The target is a type II toxin-antitoxin system RelE/ParE family toxin from Geminocystis: MSLLIRVSTKASQDLEDLFNYLARENESIAFKFFDSSRETIALLAKMPNLGKSCQIANPKLKGLRQYRFKGFNKFLVFYFVSDNLLIIVRVLQGNRDIETILNKE

The starting antibody Fv, numbered sequentially along each chain, is: VH: EVQLVESGGGLVQPGGSLRLSCAASGYRIYFSDINWVRQAPGKGLEWVGDILVFFNIKNYNQNFKDRFTISRDKSKNTAYLQMNSLRAEDTAVYYCARPIIEGRDGGGQSYWGQGTLVTVSS VL: DIQMTQSPSSLSASVGDRVTITCRASESIFDFDDDLFNWFQQKPGKAPKLLIYSASSLASGVPSRFSGSGSGTDFTLTISSLQPEDFATYYCHQKDIFSAAFGQGTKVEIK

Every structure and binding outcome here comes from prediction, with nothing measured.

## Trial 1

What does heavy-chain Phe31Leu/Leu52Tyr/Ile57Arg do? Predicted binding is greatly reduced. Leu31 keeps the ring's contacts with target Phe19 and Phe34 but misses Glu16. Tyr52 trades packing on target Val7 for a hydrogen bond to its backbone, and Arg57 abandons target Ile5 and Arg6. The pose shifts, and heavy-chain Phe55 leaves target Val7 and Leu15. Lost hydrophobic packing is a likely cost, and the starting sequence remains the working design.

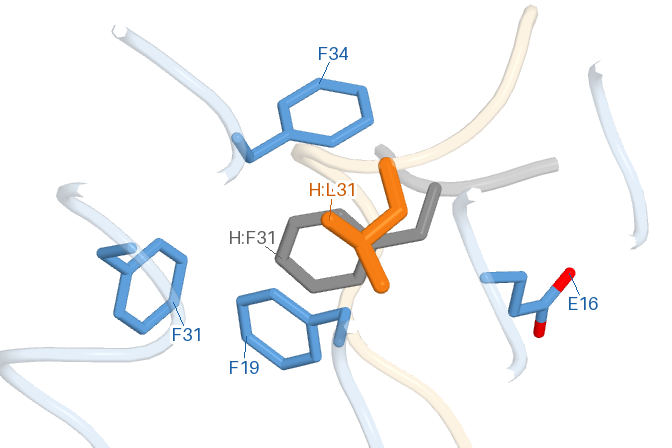
Heavy-chain Phe31Leu beside target Glu16, Phe19, Phe31 and Phe34, with the old side chain gray, the new one orange and the target blue. These views use one predicted model apiece and draw its polar contacts as dashes; some don't hold up in repeat predictions, and the text doesn't count them.

## Trial 2

How does heavy-chain Arg28Ser/Arg104Ser fare? It scores far below the working design and is dropped. Arg28 in CDR-H1 forms a salt bridge with target Glu27, as Arg104 in CDR-H3 does with target Asp17. Short, neutral serines can make neither, a plausible explanation, though the variant has no reliable pose to inspect.

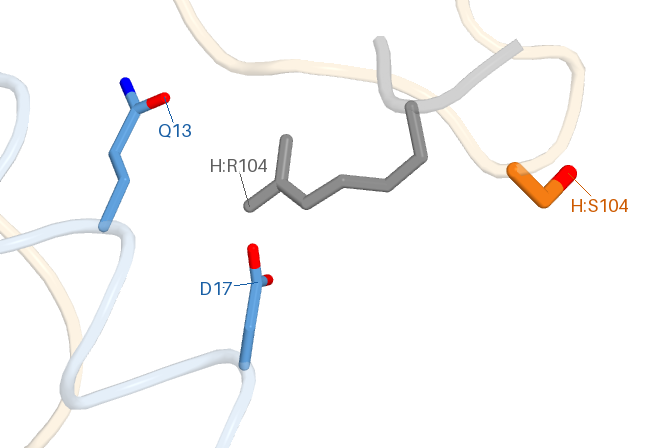
Heavy-chain Arg104Ser, overlaid on the earlier pose, with target Gln13 and Asp17.

## Trial 3

What about heavy-chain Lys58His with light-chain Phe98His? The pair is predicted to be severely damaging and is discarded. Lys58 has no stable contact, whereas Phe98 in CDR-L3 rests on target Arg6 and Leu85. A more polar ring may suit that strand surface poorly, but the new pose is too uncertain to tell.

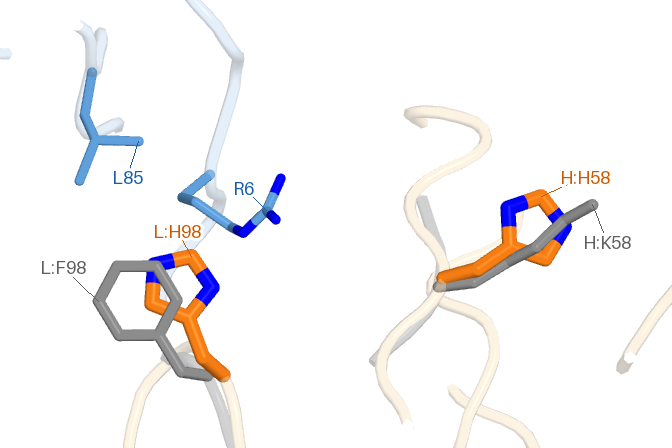
Light-chain Phe98His and heavy-chain Lys58His, overlaid on the earlier pose, with target Arg6 and Leu85.

## Trial 4

Does light-chain Ile97Leu/Ala100Ser, within CDR-L3, make a difference? Predicted binding is improved, and this becomes the working design. Leu97 keeps isoleucine's contacts with target Ser8 and Ile87 but not Arg6, while position 100 makes no lasting contact either way. Heavy-chain Tyr30 exchanges a hydrogen bond to target Arg38 for packing on target Phe31. These contacts do not clearly explain the gain.

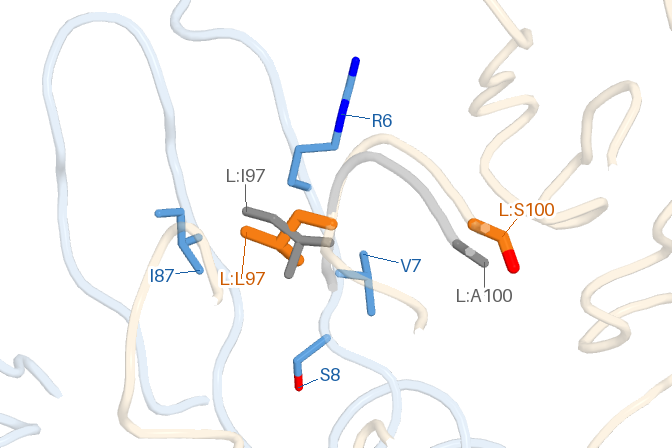
Light-chain Ile97Leu/Ala100Ser with target Arg6, Val7, Ser8 and Ile87.

## Trial 5

What follows from heavy-chain Phe31Gln/Phe55Gly with light-chain Asp31Asn? Predicted binding is far weaker, so the working design stands. The two rings cover target Phe19, Phe34, Val7, Leu15 and Ile41, while Asp31 lies against target Lys60. No dependable pose emerges, but polar glutamine and a glycine with no side chain probably leave much of that hydrophobic surface uncovered.

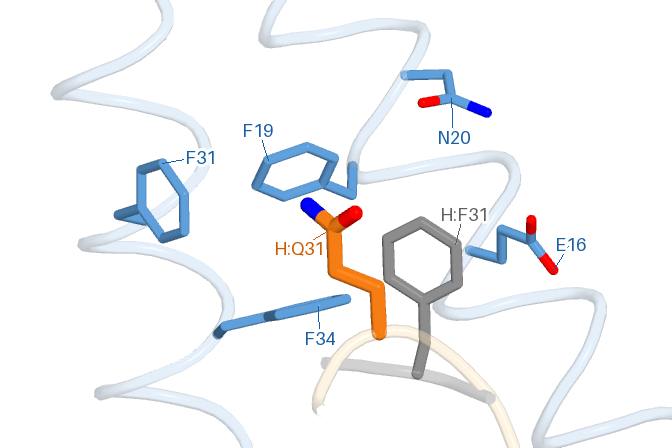
Heavy-chain Phe31Gln, overlaid on the earlier pose, with target Glu16, Phe19, Phe31 and Phe34.

## Trial 6

Where does heavy-chain Phe54Leu with light-chain Asp33Leu lead? The pair is predicted to be advantageous, and both changes carry forward. In a shifted pose, Leu54 in CDR-H2 adds target Leu15, Phe19 and Ser37 to the ring's Phe34 and Arg38 contacts. In CDR-L1, an aspartate that only grazes the target becomes a leucine packed on target Phe80 and Val89. Both leucines meet nonpolar partners, so either could contribute.

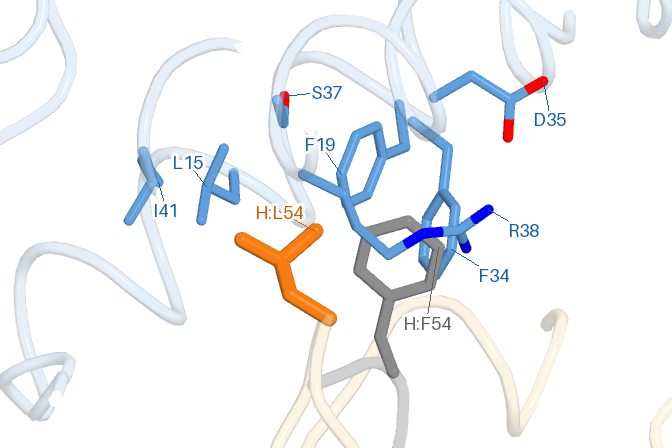
Heavy-chain Phe54Leu among target Leu15, Phe19, Phe34, Ser37 and Arg38.

## Trial 7

How does light-chain Asp34Leu/Leu97Tyr compare? It scores far below the working design and is set aside. Leu34 loses aspartate's contact with target Ser8 and its hydrogen bond to the Thr9 backbone. Tyr97 moves from target Arg6, Ser8 and Ile87 to Val7. The pose shifts, and heavy-chain Tyr30 and Phe31 leave target Phe34. The larger ring may not fit where leucine does.

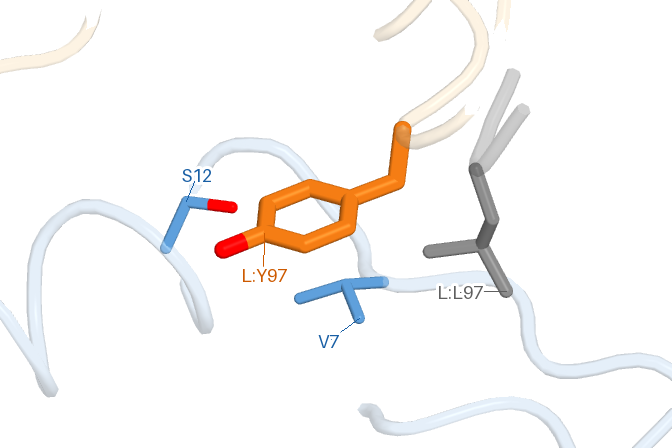
Light-chain Leu97Tyr with target Val7 and Ser12, the old binder overlaid on the new pose.

## Trial 8

What happens with heavy-chain Arg28Ser/Arg104Lys? Predicted binding is reduced, and neither change is kept. Ser28 gives up the salt bridge to target Glu27. Arg104, in this pose close to the like-charged target Arg96, becomes a lysine with no stable contact. Heavy-chain Leu54 also slips off target Leu15, Phe19 and Ser37, so the cost may be partly indirect.

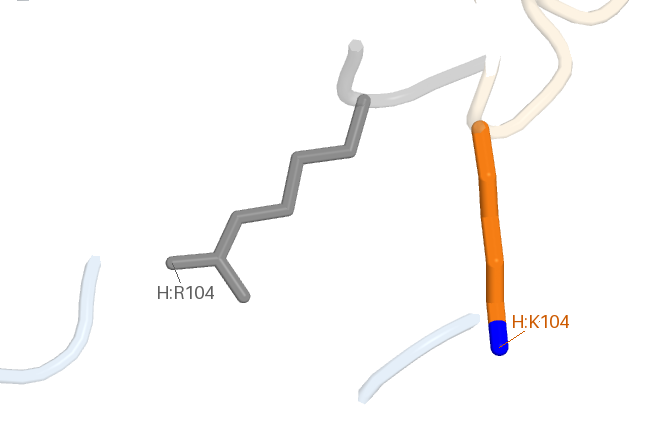
Heavy-chain Arg104Lys, the old binder overlaid on the new pose, with no target residue near enough to draw.

## Trial 9

And heavy-chain Ile57Val with light-chain Leu33Phe/Leu97Arg? The combination is predicted to be harmful and is left behind. The shorter Val57 no longer reaches target Ile5. Phe33 keeps target Val89 but trades Phe80 for Ser8, Lys10 and Arg90, while Arg97 retains only target Arg6, losing Ser8 and Ile87. Light-chain Phe98 also leaves target Leu85. Thinner hydrophobic contact along the strands is a plausible cause.

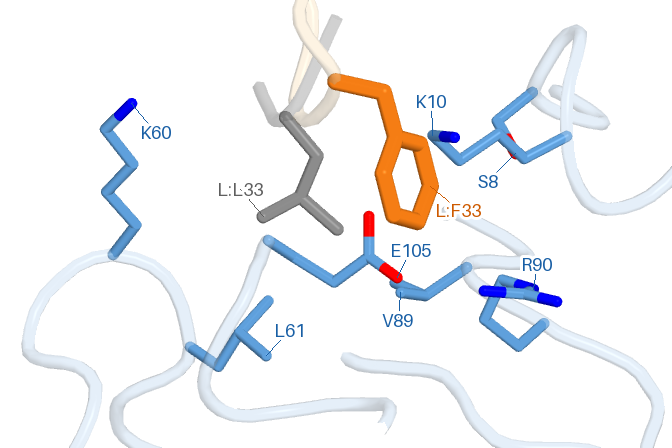
Light-chain Leu33Phe with target Ser8, Lys10, Val89 and Arg90.

## Trial 10

What comes of light-chain Asp34Thr/Phe98Tyr? Predicted binding is much weaker, leaving the working design as it is. Thr34 loses the hydrogen bond to the target Thr9 backbone and merely brushes Lys10. Tyr98 leaves target Leu85 and scarcely reaches Arg6. Its added hydroxyl may be awkward on this surface, though both changes remove contacts.

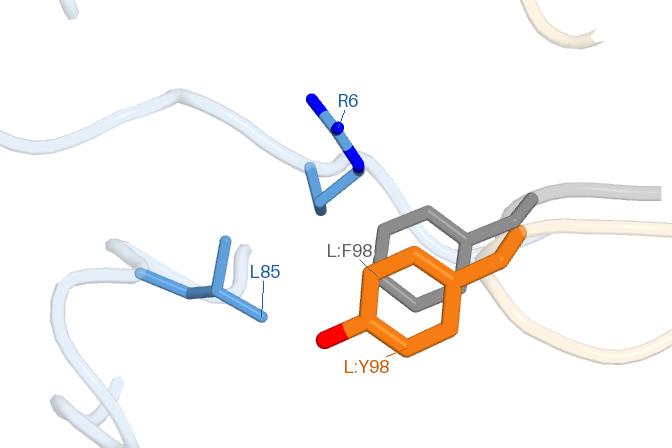
Light-chain Phe98Tyr with target Arg6 and Leu85.

## Trial 11

How does light-chain Phe98Tyr do alongside heavy-chain Leu54Arg? This pair is predicted to be very damaging and is not adopted. Tyr98 touches target Arg6 but again misses Leu85. Arg54 hydrogen-bonds to target Ser37 and the Phe34 backbone, yet loses leucine's packing on Phe19 and Arg38. A positive charge may sit badly in a largely hydrophobic site beside a target arginine, although Tyr98 could account for the drop.

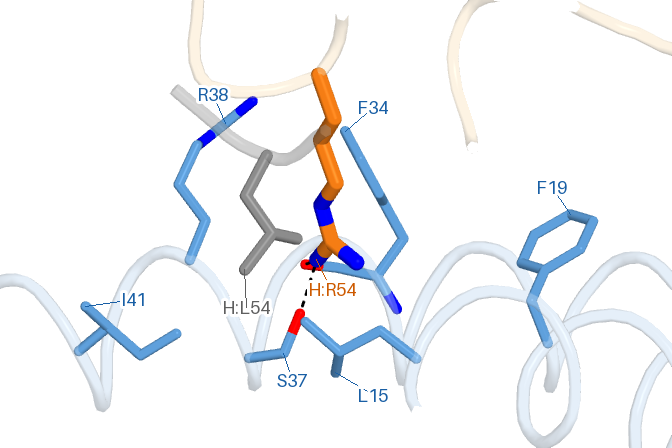
Heavy-chain Leu54Arg among target Leu15, Phe19, Phe34, Ser37 and Arg38.

## Trial 12

What does heavy-chain Asp33Asn/Glu102Tyr with light-chain Leu36Asp bring? Predicted binding is stronger, and all three changes join the working design. Where Glu102 in CDR-H3 only skims the target, Tyr102 packs on target Thr9, Lys10 and Gln13, and its backbone hydrogen-bonds to Gln13. Asn33 loses a hydrogen bond to target Ser12, and Asp36 gives up packing on target Thr9. The ring lying along this helix seems the likeliest contributor, but it is not tested alone.

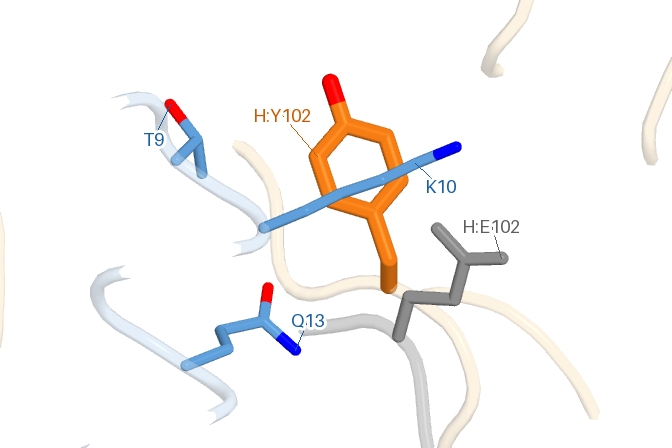
Heavy-chain Glu102Tyr with target Thr9, Lys10 and Gln13.

## Trial 13

What is the effect of heavy-chain Asp105Gly with light-chain Phe30Tyr? Predicted binding is essentially unchanged, and the working design stays. Neither position, in CDR-H3 and CDR-L1 respectively, holds a contact before or after, which probably explains the indifference.

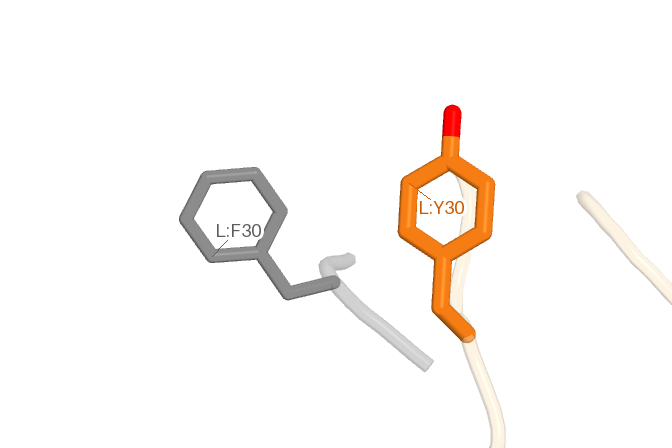
Light-chain Phe30Tyr, the old binder overlaid on the new pose, with no target residue in drawing range.

## Trial 14

How about heavy-chain Asn33His with light-chain Phe98Trp? The pair is predicted to be tolerated, with no clear gain, and is not carried forward. His33 turns a glancing contact into hydrogen bonds with target Ser12 and the Val7 backbone. Trp98 loses target Arg6 but, unlike tyrosine, stays on Leu85, suggesting that Leu85 is the more valuable partner.

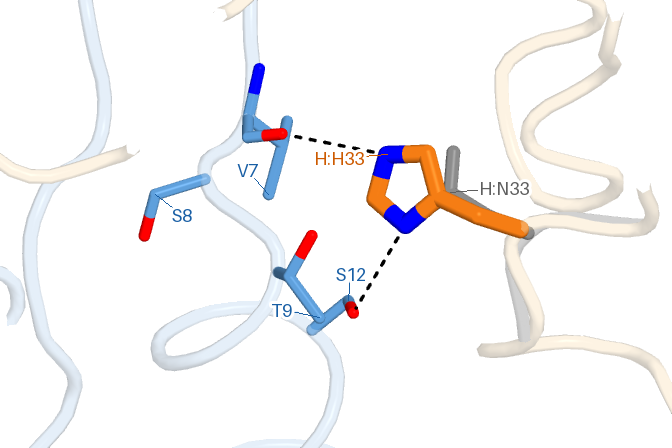
Heavy-chain Asn33His with target Val7, Ser8, Thr9 and Ser12.

## Trial 15

What results from heavy-chain Arg28His with light-chain Asp34Ser? These changes are predicted to be harmless but no better, so the working design holds. His28 forfeits the salt bridge to target Glu27, and Ser34 loses aspartate's packing on target Ser8 and Thr9 and its hydrogen bonds to Thr9. The contacts do not explain the level result. These polar links appear dispensable here, which cautions against blaming their loss alone for earlier declines.

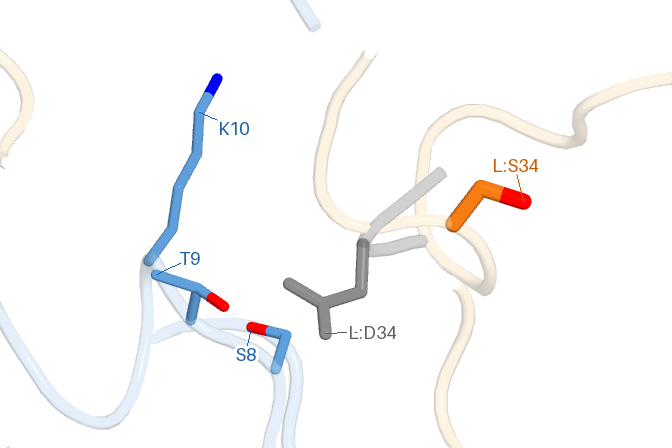
Light-chain Asp34Ser with target Ser8, Thr9 and Lys10.

## What this target wants from a binder

The best design comes from trial 12 and scores far above the start in predicted binding, with a confidently modelled interface. It carries heavy-chain Asp33Asn/Phe54Leu/Glu102Tyr and light-chain Asp33Leu/Leu36Asp/Ile97Leu/Ala100Ser.

Its sequence is: VH: EVQLVESGGGLVQPGGSLRLSCAASGYRIYFSNINWVRQAPGKGLEWVGDILVLFNIKNYNQNFKDRFTISRDKSKNTAYLQMNSLRAEDTAVYYCARPIIYGRDGGGQSYWGQGTLVTVSS VL: DIQMTQSPSSLSASVGDRVTITCRASESIFDFLDDDFNWFQQKPGKAPKLLIYSASSLASGVPSRFSGSGSGTDFTLTISSLQPEDFATYYCHQKDLFSSAFGQGTKVEIK

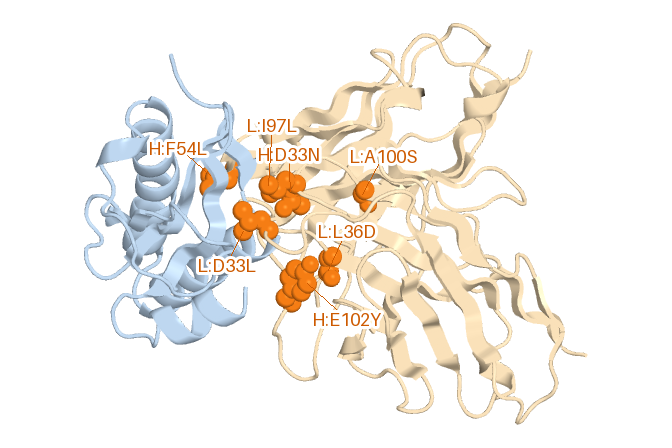
The final complex, with the target pale blue, the binder pale orange and side chains that differ from the start as orange spheres.

The predictions favor hydrophobic cover of the target's helices and strands, though no change is tested singly. On the helices, heavy-chain Tyr30, Phe31, Leu54 and Phe55 together cover target Leu15, Phe19, Phe31, Phe34 and Ile41, while heavy-chain Tyr102 lies along target Thr9, Lys10 and Gln13.

On the strands, they favor aliphatic side chains at heavy-chain 52 and 57, against target Val7 and Ile5. Light-chain 33 and 97 suit leucines, against target Phe80, Val89 and Ile87. Light-chain Phe32 also packs on target Phe80, and light-chain 98 suits phenylalanine or tryptophan on target Leu85.

Complementary charges complete the modelled interface: heavy-chain Arg98 and Arg104 meet target Glu16, Arg104 also reaches Asp17, and light-chain Asp31 pairs with target Lys60. Heavy-chain Arg28 and light-chain Asp34 look replaceable, at least by histidine and serine.

The predictions argue against arginine at heavy-chain 54 or 57, arginine or tyrosine at light-chain 97, and histidine or tyrosine at light-chain 98. They also disfavor stripping the rings from heavy-chain 31 and 55, or trading hydrophobic packing for extra hydrogen bonds.